Antibody recognition of a bacterial DUF1330 domain-containing protein

The target is a bacterial DUF1330 domain-containing protein, represented by this sequence: MNFANKVKKKGNKTMPVYMVMEARVRNQTKYTRYVEGLSSILTDYGGRYLVRGGRTIPLNEGLKPERRQPGLFIILEFPSEVSLRRCLTSNEYREIWPLCHEGAETRAFLLEGEIP

The starting antibody Fv, numbered sequentially along each chain, is: VH: DVQLQESGPSLVKPSQTLSLTCSVTGDSVTSFFWSWIRKFPGNRLEYMGFVDPFGEVQYNPSLKSRISITRDTSKNQYYLDLNSVTTEDTATYYCANDPYEYWGQGTLVTVSA VL: DIVLTQSPATLSVTPGNSVSLSCRASQSVRKKLHWYQQKSHESPRLLIKYASTLMSGIPSRFSGSGSGTDFTLSINSVETEDFGMYFCQQSGSDPVTFGGGTKLEIK

The two are predicted to dock like this:
Amino acid sequence: MNFANKVKKKGNKTMPVYMVMEARVRNQTKYTRYVEGLSSILTDYGGRYLVRGGRTIPLNEGLKPERRQPGLFIILEFPSEVSLRRCLTSNEYREIWPLCHEGAETRAFLLEGEIP
Amino acid sequence: DVQLQESGPSLVKPSQTLSLTCSVTGDSVTSFFWSWIRKFPGNRLEYMGFVDPFGEVQYNPSLKSRISITRDTSKNQYYLDLNSVTTEDTATYYCANDPYEYWGQGTLVTVSA
Amino acid sequence: DIVLTQSPATLSVTPGNSVSLSCRASQSVRKKLHWYQQKSHESPRLLIKYASTLMSGIPSRFSGSGSGTDFTLSINSVETEDFGMYFCQQSGSDPVTFGGGTKLEIK
């Protein structure tokens, strides 16, 4: 709880945080519904999509052709870690989580941003 | 099929920390929101808190100063620590997923001098 | 916290008769109200989610209705295996809360 008082502010060291999720879709209908549901939730917590499953282009794969193809990427931006945590523990997120779990295999990271 | 099993001590002394383990089989501890729920003598059920697929936690405000929920993805387990227990914490403790479709068998923890 | 009040506290019934169990919320939970059965020495079992959605494997004699603050679990033609405790639970507002339970017992 105390980290809310230490959240950096833009211009006063407030730093955005990013949630990066790689998804390998098993059920396109469920995954699409998850992504759409998440869009509605994000605005309530100050979040937004930066990357929403667009084309992924590997840049250095020519040296190792056996590498696994990358999945789809989602990148979310939140104004603070507090806002991200509130989003991920919200009732609304809990209700759409089964769509993600059933719709895709995912791997996710929280990344701390820098002051621009 | 998802299965949950609580483990830990059945007797804890007042002022100590109650520590329980939930072992998950049949799915990953990252697959659901995983909760602790307790049942007091007299059949009153109380939600205690959860850990979500990303390791984020939420606690019942009534317990917030005393409760900690953690997980270990390599062991496929999640844990309850309840500090500074009193005899009023005597209850059967359950682990469960959200929306509480899968429950452990429950473990009775008695707090007594 | 949303208080869920279940009534009656105890309901005695002869097998074959039908019963209704009430759960009243202190404020609206819309349809985010769920019903559980707990028999002696067993873990709770989810019967109905979101007021009226019967879980797979639950006999069709169970049904749920209601929205907002007033909810009902109905058991048509009670069987001997149905005796035990019944709890409602809301997920409309944090924290999740449970009702005090209704004991269904043989008359």

Every structure and every effect on binding described here is computed rather than measured.

Due to VH p.Ser31Arg + VH p.Phe32Asp, the predicted interaction is reinforced. In CDR-H1, Ser31 lies against target His101 and hydrogen-bonds through its backbone to target Trp97. Arginine keeps these contacts and adds hydrogen bonding to His101, despite approaching the like charge of target Arg26. VH Phe32 only grazes Trp97, whereas aspartate rests against His101. Closer engagement of this histidine probably explains the gain, though neither mutation can be credited alone. The variant becomes the incumbent, the design on which further mutations are made.

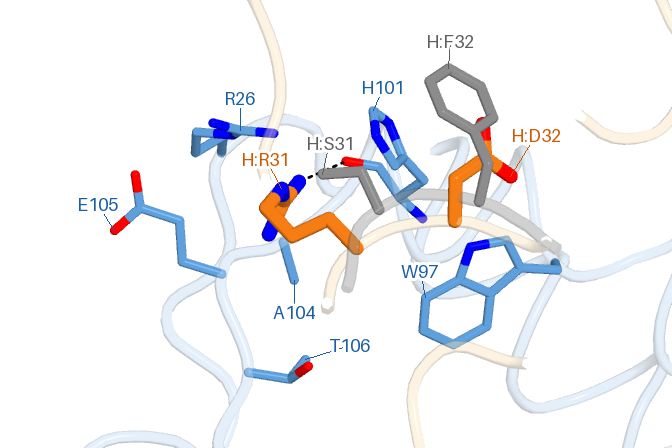
VH p.Ser31Arg + VH p.Phe32Asp near target Arg26, Trp97 and His101, with old side chains gray, new ones orange and target residues blue. Dashes in these pictures mark polar contacts in a single prediction; a bond that most other predictions lack is treated as absent in the text.

With VL p.Val96Leu, the predicted affinity for the target stays about where it was. This CDR-L3 valine has no lasting contact, and the longer leucine just reaches target Asn91 and Arg94, apparently too lightly to matter. The incumbent is retained.

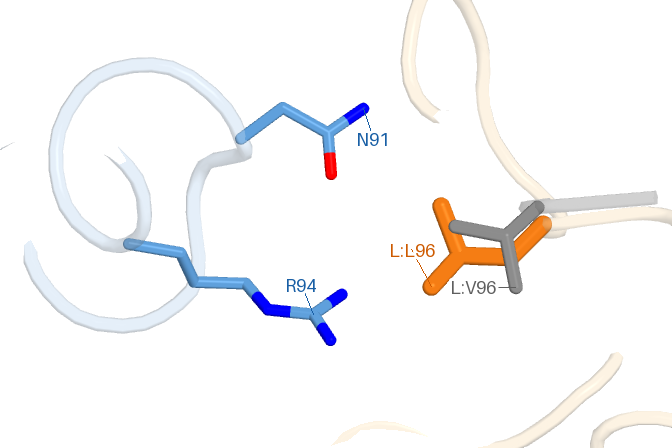
VL p.Val96Leu beside target Asn91 and Arg94.

The VH p.Asp98Arg + VL p.Gly92His variant is expected to bind far more weakly than the incumbent. VH Asp98 in CDR-H3 only brushes target Arg94 in the incumbent, although it forms a salt bridge with it in the starting design. VL Gly92 in CDR-L3 skims target Asn91. The variant cannot be placed reliably on the target, so its contacts are unknown. Reversing a charge beside Arg94 is a plausible cause, but the added bulk of histidine may contribute. Both mutations are discarded.

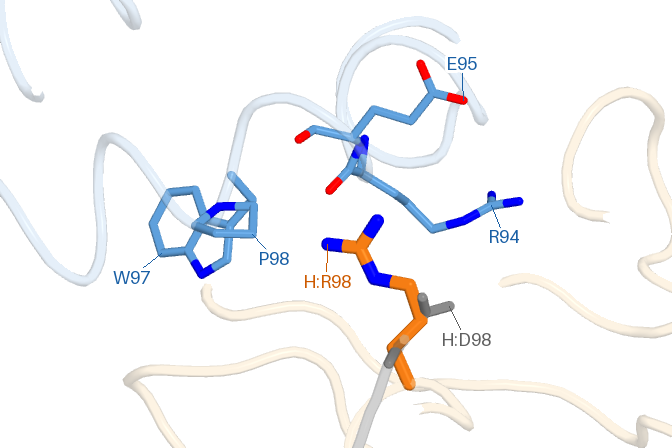
VH p.Asp98Arg superimposed on the incumbent's pose, with target Arg94, Glu95, Trp97 and Pro98.

For the modelled complex, VH p.Phe33His + VL p.Asp94Glu is an affinity-reducing change. Phe33 in CDR-H1 nestles against target Tyr93, Arg94 and Trp97, and the smaller, more polar histidine loses Tyr93. In CDR-L3, glutamate trades the salt bridge between Asp94 and target Arg94 for packing and a hydrogen bond at target Asn91, close to the like charge of target Glu92. VH Arg31 also loses its packing against target His101. Either mutation could be responsible, and neither is kept.

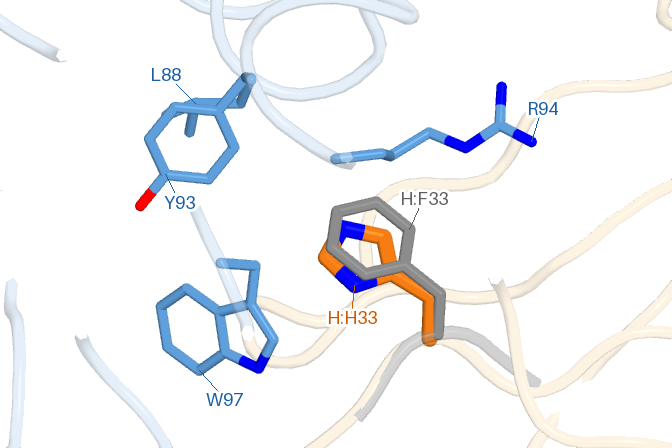
VH p.Phe33His among target Leu88, Tyr93, Arg94 and Trp97.

Due to VL p.Lys32Phe, the computed interaction is severely undermined. The CDR-L1 lysine lies along target Glu95 and forms a salt bridge with it. Phenylalanine still touches the glutamate but cannot pair with its charge, which suggests that charge is what counts here. Elsewhere, VL Arg30 gains a salt bridge to target Glu92, evidently too little to compensate, and VH Glu56 comes near the like-charged target Glu81. Lysine stays.

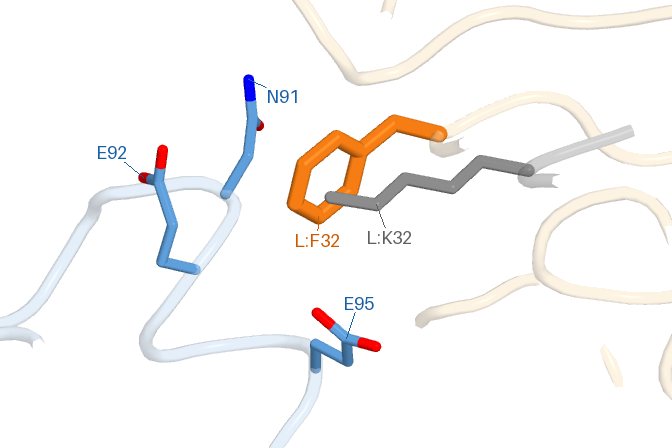
VL p.Lys32Phe facing target Asn91, Glu92 and Glu95.

With VH p.Phe54Ile + VL p.Ser91Arg, the predicted affinity falls steeply. Phe54 in CDR-H2 occupies a hydrophobic patch formed by target Met19, Leu88, Tyr93, Trp97 and Ala108. Isoleucine gives up the whole patch and merely grazes target Arg85. In CDR-L3, arginine keeps the backbone hydrogen bond of Ser91 to target Asn91 and also bonds to it through its side chain, but brings positive charge near target Arg94. Loss of the aromatic ring seems the likelier cause, though the mutations are not separated. The incumbent stands.

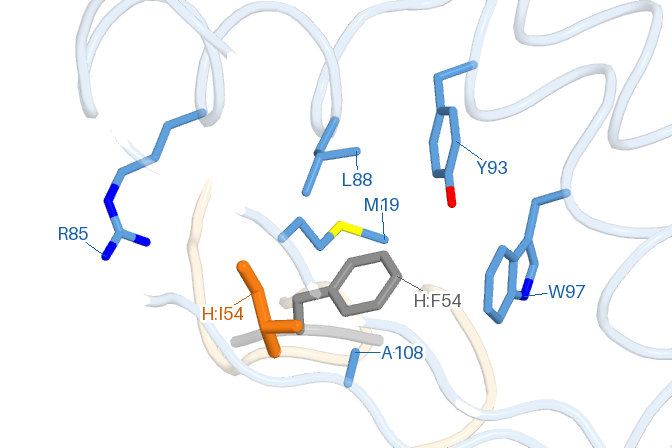
VH p.Phe54Ile with target Met19, Arg85, Leu88, Tyr93, Trp97 and Ala108.

The VH p.Phe33Tyr variant is predicted to show weaker binding than the incumbent. Tyrosine preserves the ring contacts with target Tyr93, Arg94 and Trp97 and adds a hydrogen bond to the backbone of target Leu88, so the local contacts do not explain the loss. The hydroxyl may be costly to bury, or may shift the fit, since VH Glu56 again approaches target Glu81. Phenylalanine is retained.

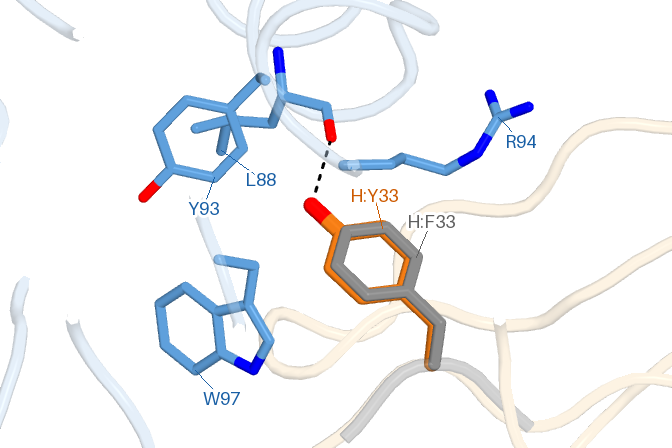
VH p.Phe33Tyr among target Leu88, Tyr93, Arg94 and Trp97.

In the computed complex, VH p.Asp98Gly is a strongly affinity-reducing change. It removes a side chain that makes only glancing contact with target Arg94, yet no dependable binding arrangement emerges without it. This isolated mutation shows that Asp98 matters more to the prediction than its contact suggests, perhaps by balancing the charge of Arg94 or by holding CDR-H3 in shape. Glycine is rejected.

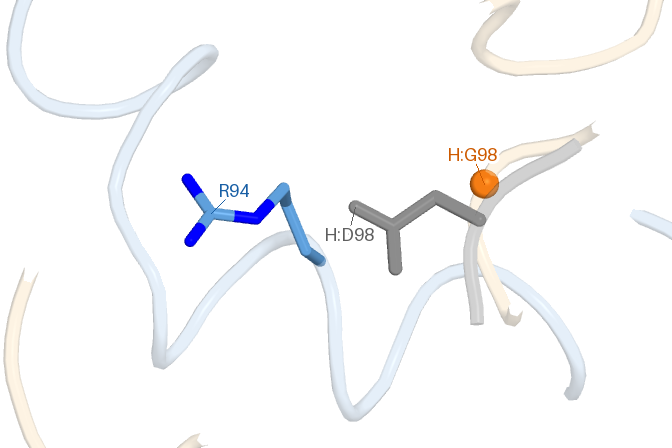
VH p.Asp98Gly superimposed on the incumbent's pose, with target Arg94.

Due to VH p.Asp98Ser + VL p.Asp94Pro, the modelled interaction is greatly weakened. Both aspartates adjoin target Arg94 in the incumbent, VL Asp94 through a salt bridge. The variant's position on the target is too uncertain for new contacts to be assigned. Removing negative charge around Arg94 fits the other results at VH position 98, although proline could also distort CDR-L3. Neither mutation is carried forward.

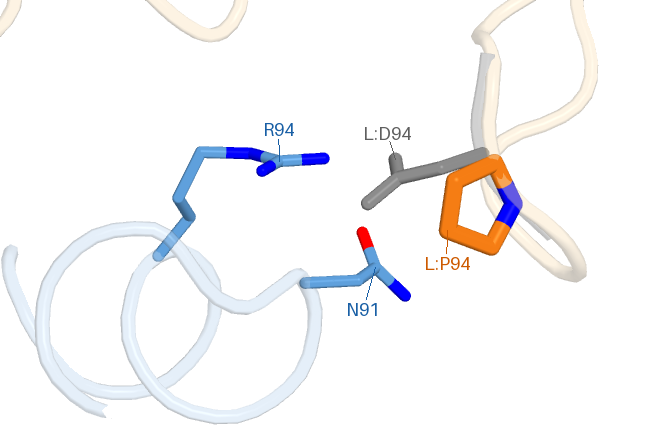
VL p.Asp94Pro superimposed on the incumbent's pose, with target Asn91 and Arg94.

With VH p.Glu56Asp + VL p.Asp94Gln, the computed affinity falls. The shorter acid in CDR-H2 preserves the packing and salt bridge with target Arg85. The VL glutamine loses the salt bridge to target Arg94 and instead hydrogen-bonds to target Asn91 and the backbone of target Thr89. VH Arg31 also loses a backbone hydrogen bond to target His101. The new neutral bonds may not repay these losses, though a cost at VH position 56 cannot be excluded. The incumbent is unchanged.

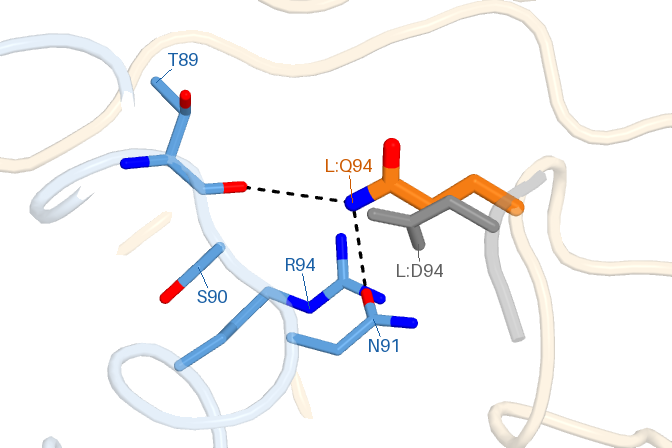
VL p.Asp94Gln near target Thr89, Ser90, Asn91 and Arg94.

The VH p.Asp52Asn variant is expected to bind more strongly than the incumbent. Asp52 in CDR-H2 sits at the edge of contact with target Leu88 and Thr89, while asparagine hydrogen-bonds to the Leu88 backbone. An amide of nearly the same size can donate to a backbone carbonyl, as a charged carboxylate cannot, and is cheaper to shield from water. This probably outweighs the lost packing of VH Arg31 against target His101. The variant becomes the incumbent.

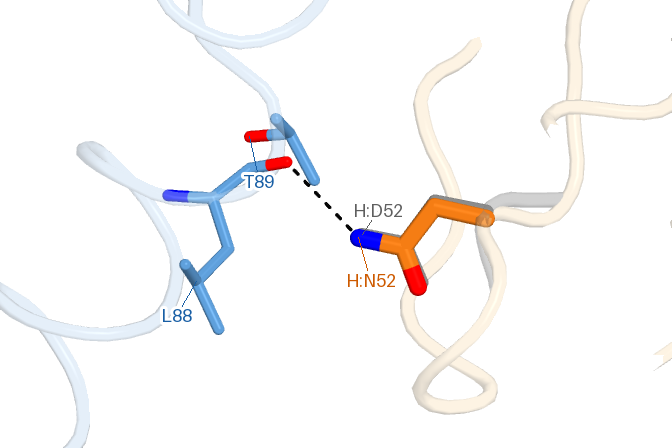
VH p.Asp52Asn beside target Leu88 and Thr89.

For the binder in complex with the target, VH p.Glu56Met + VL p.Val96Leu is predicted to be an affinity-enhancing change. VH Glu56 forms a salt bridge with target Arg85 but lies near target Glu81. Methionine sheds both attraction and repulsion and spreads across target Leu84, Arg85 and Leu88. VL Leu96 settles against target Arg94, which valine only brushes, and VH Arg31 regains its packing against target His101. Because the leucine alone makes little difference in an earlier background, the methionine's hydrophobic fit is the likelier source of the gain. Both mutations enter the incumbent.

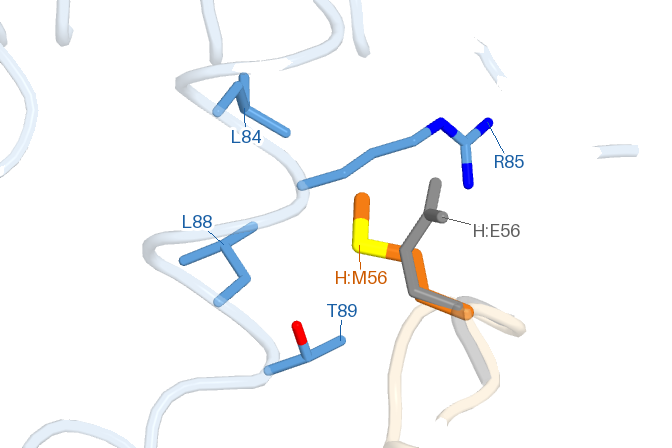
VH p.Glu56Met with target Leu84, Arg85, Leu88 and Thr89.

Due to VH p.Phe50Ile + VL p.Tyr50Ser, the predicted interaction is undermined. Isoleucine in CDR-H2 still meets target Thr89 and Arg94, but serine in CDR-L2 loses the tyrosine's contact with target Glu95. VH Asp27 and Arg31 lose hydrogen bonds to target His101. VH Asn52 and Gln58 now lean on Thr89, but Gln58 no longer bonds to its backbone. One or both rings may therefore help seat the wider interface, and both are retained.

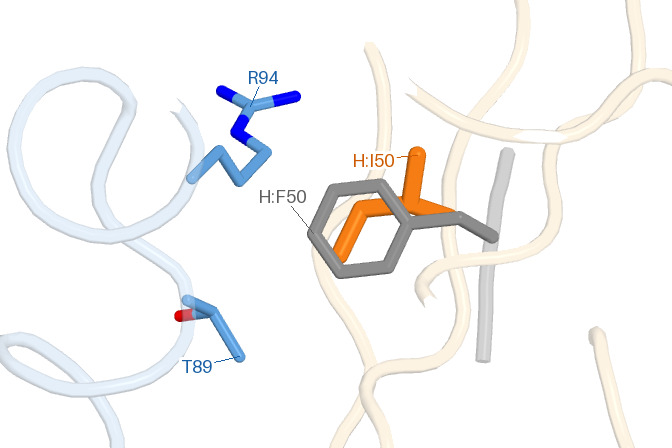
VH p.Phe50Ile beside target Thr89 and Arg94.

With VH p.Phe33Tyr + VH p.Pro53Val, the modelled affinity falls. Tyrosine again bonds to the backbone of target Leu88, but here loses contact with target Tyr93, while VH Met56 slips off target Leu84. Valine in CDR-H2 touches target Trp97 as proline does. The result agrees with that for tyrosine alone, although losing the proline's rigidity may add to it. The variant is set aside.

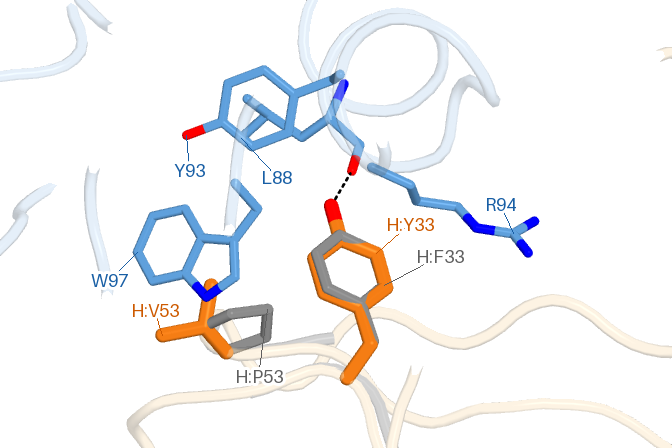
VH p.Phe33Tyr + VH p.Pro53Val among target Leu88, Tyr93, Arg94 and Trp97.

The VL p.Ser91Leu + VL p.Gly92Ser variant is expected to bind on par with the incumbent. Both CDR-L3 positions only skim target Asn91 before and after, consistent with a place at the rim of the interface. A salt bridge appears between VH Arg31 and target Glu105 without evident net benefit. The incumbent remains.

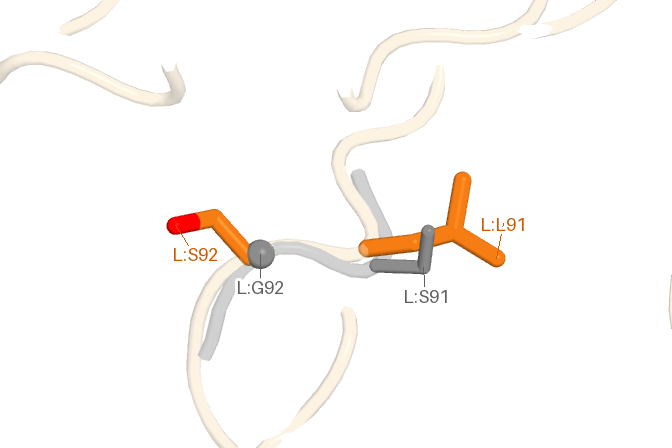
VL p.Ser91Leu + VL p.Gly92Ser, with no target residue near enough to be drawn.

For the modelled complex, VH p.Pro99Val + VL p.Leu96Gln is an essentially affinity-neutral change. Neither proline nor valine at this CDR-H3 position makes sustained contact with the target. The VL glutamine touches target Arg94 more lightly than leucine does, again suggesting that the leucine contributes little. The mutations are not adopted.

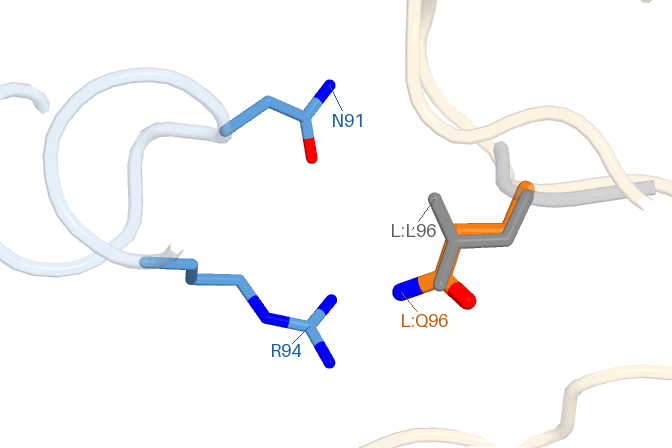
VL p.Leu96Gln beside target Asn91 and Arg94.

Under VL p.Ser93Tyr, the predicted interaction is largely undisturbed. Serine and tyrosine alike just reach target Asn91 from CDR-L3, so the larger ring apparently finds no further surface to cover. The incumbent is retained.

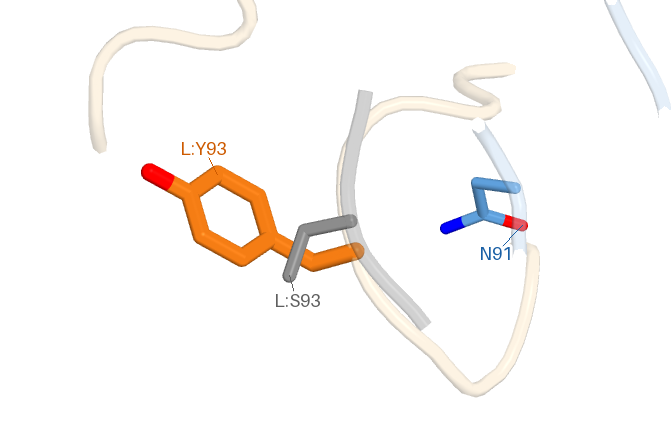
VL p.Ser93Tyr beside target Asn91.

The best design overall carries VH p.Ser31Arg + VH p.Phe32Asp + VH p.Asp52Asn + VH p.Glu56Met + VL p.Val96Leu. It is predicted to bind far more strongly than the starting design, and its interface is modelled with confidence.

Its sequence is: VH: DVQLQESGPSLVKPSQTLSLTCSVTGDSVTRDFWSWIRKFPGNRLEYMGFVNPFGMVQYNPSLKSRISITRDTSKNQYYLDLNSVTTEDTATYYCANDPYEYWGQGTLVTVSA VL: DIVLTQSPATLSVTPGNSVSLSCRASQSVRKKLHWYQQKSHESPRLLIKYASTLMSGIPSRFSGSGSGTDFTLSINSVETEDFGMYFCQQSGSDPLTFGGGTKLEIK

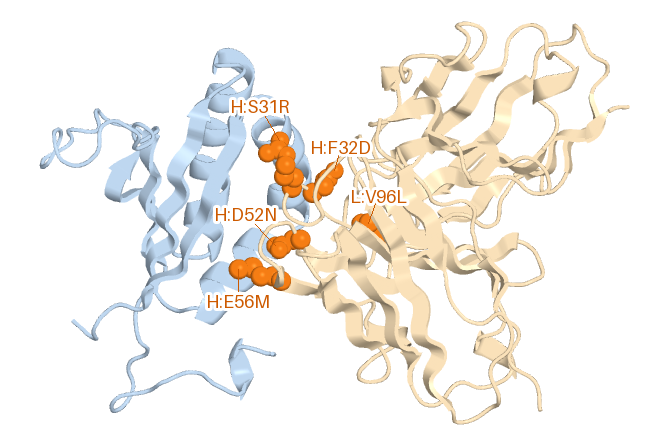
The whole final complex, with the target pale blue, the binder pale orange and the side chains that differ from the start as orange spheres.

Against this target, the predictions favor a hydrophobic core supplied by VH. Phe33 lies against target Tyr93, Arg94 and Trp97, and Phe54 covers the patch around target Met19, Leu88 and Ala108. Beside them, neutral side chains are preferred to acids: an amide at VH position 52 for the backbone of target Leu88, and probably a flexible nonpolar chain at VH position 56 for target Leu84 and Leu88. VH Arg31 and Asp32 are favored as a pair near target His101, as is keeping the rings of VH Phe50 and VL Tyr50.

Around that core, the predictions favor complementary charges, with VL Lys32 opposite target Glu95 and VH Asp98 opposite target Arg94. VL Asp94, which hydrogen-bonds to target Asn91 in the final design, also seems worth keeping, although it is never mutated alone. They disfavor removing these charges, adding a hydroxyl to VH Phe33 and, judging from paired mutations, shrinking the aromatic side chains. VL positions 91 to 93 and 96 and VH position 99 tolerate several uncharged replacements, but show little predicted gain from them.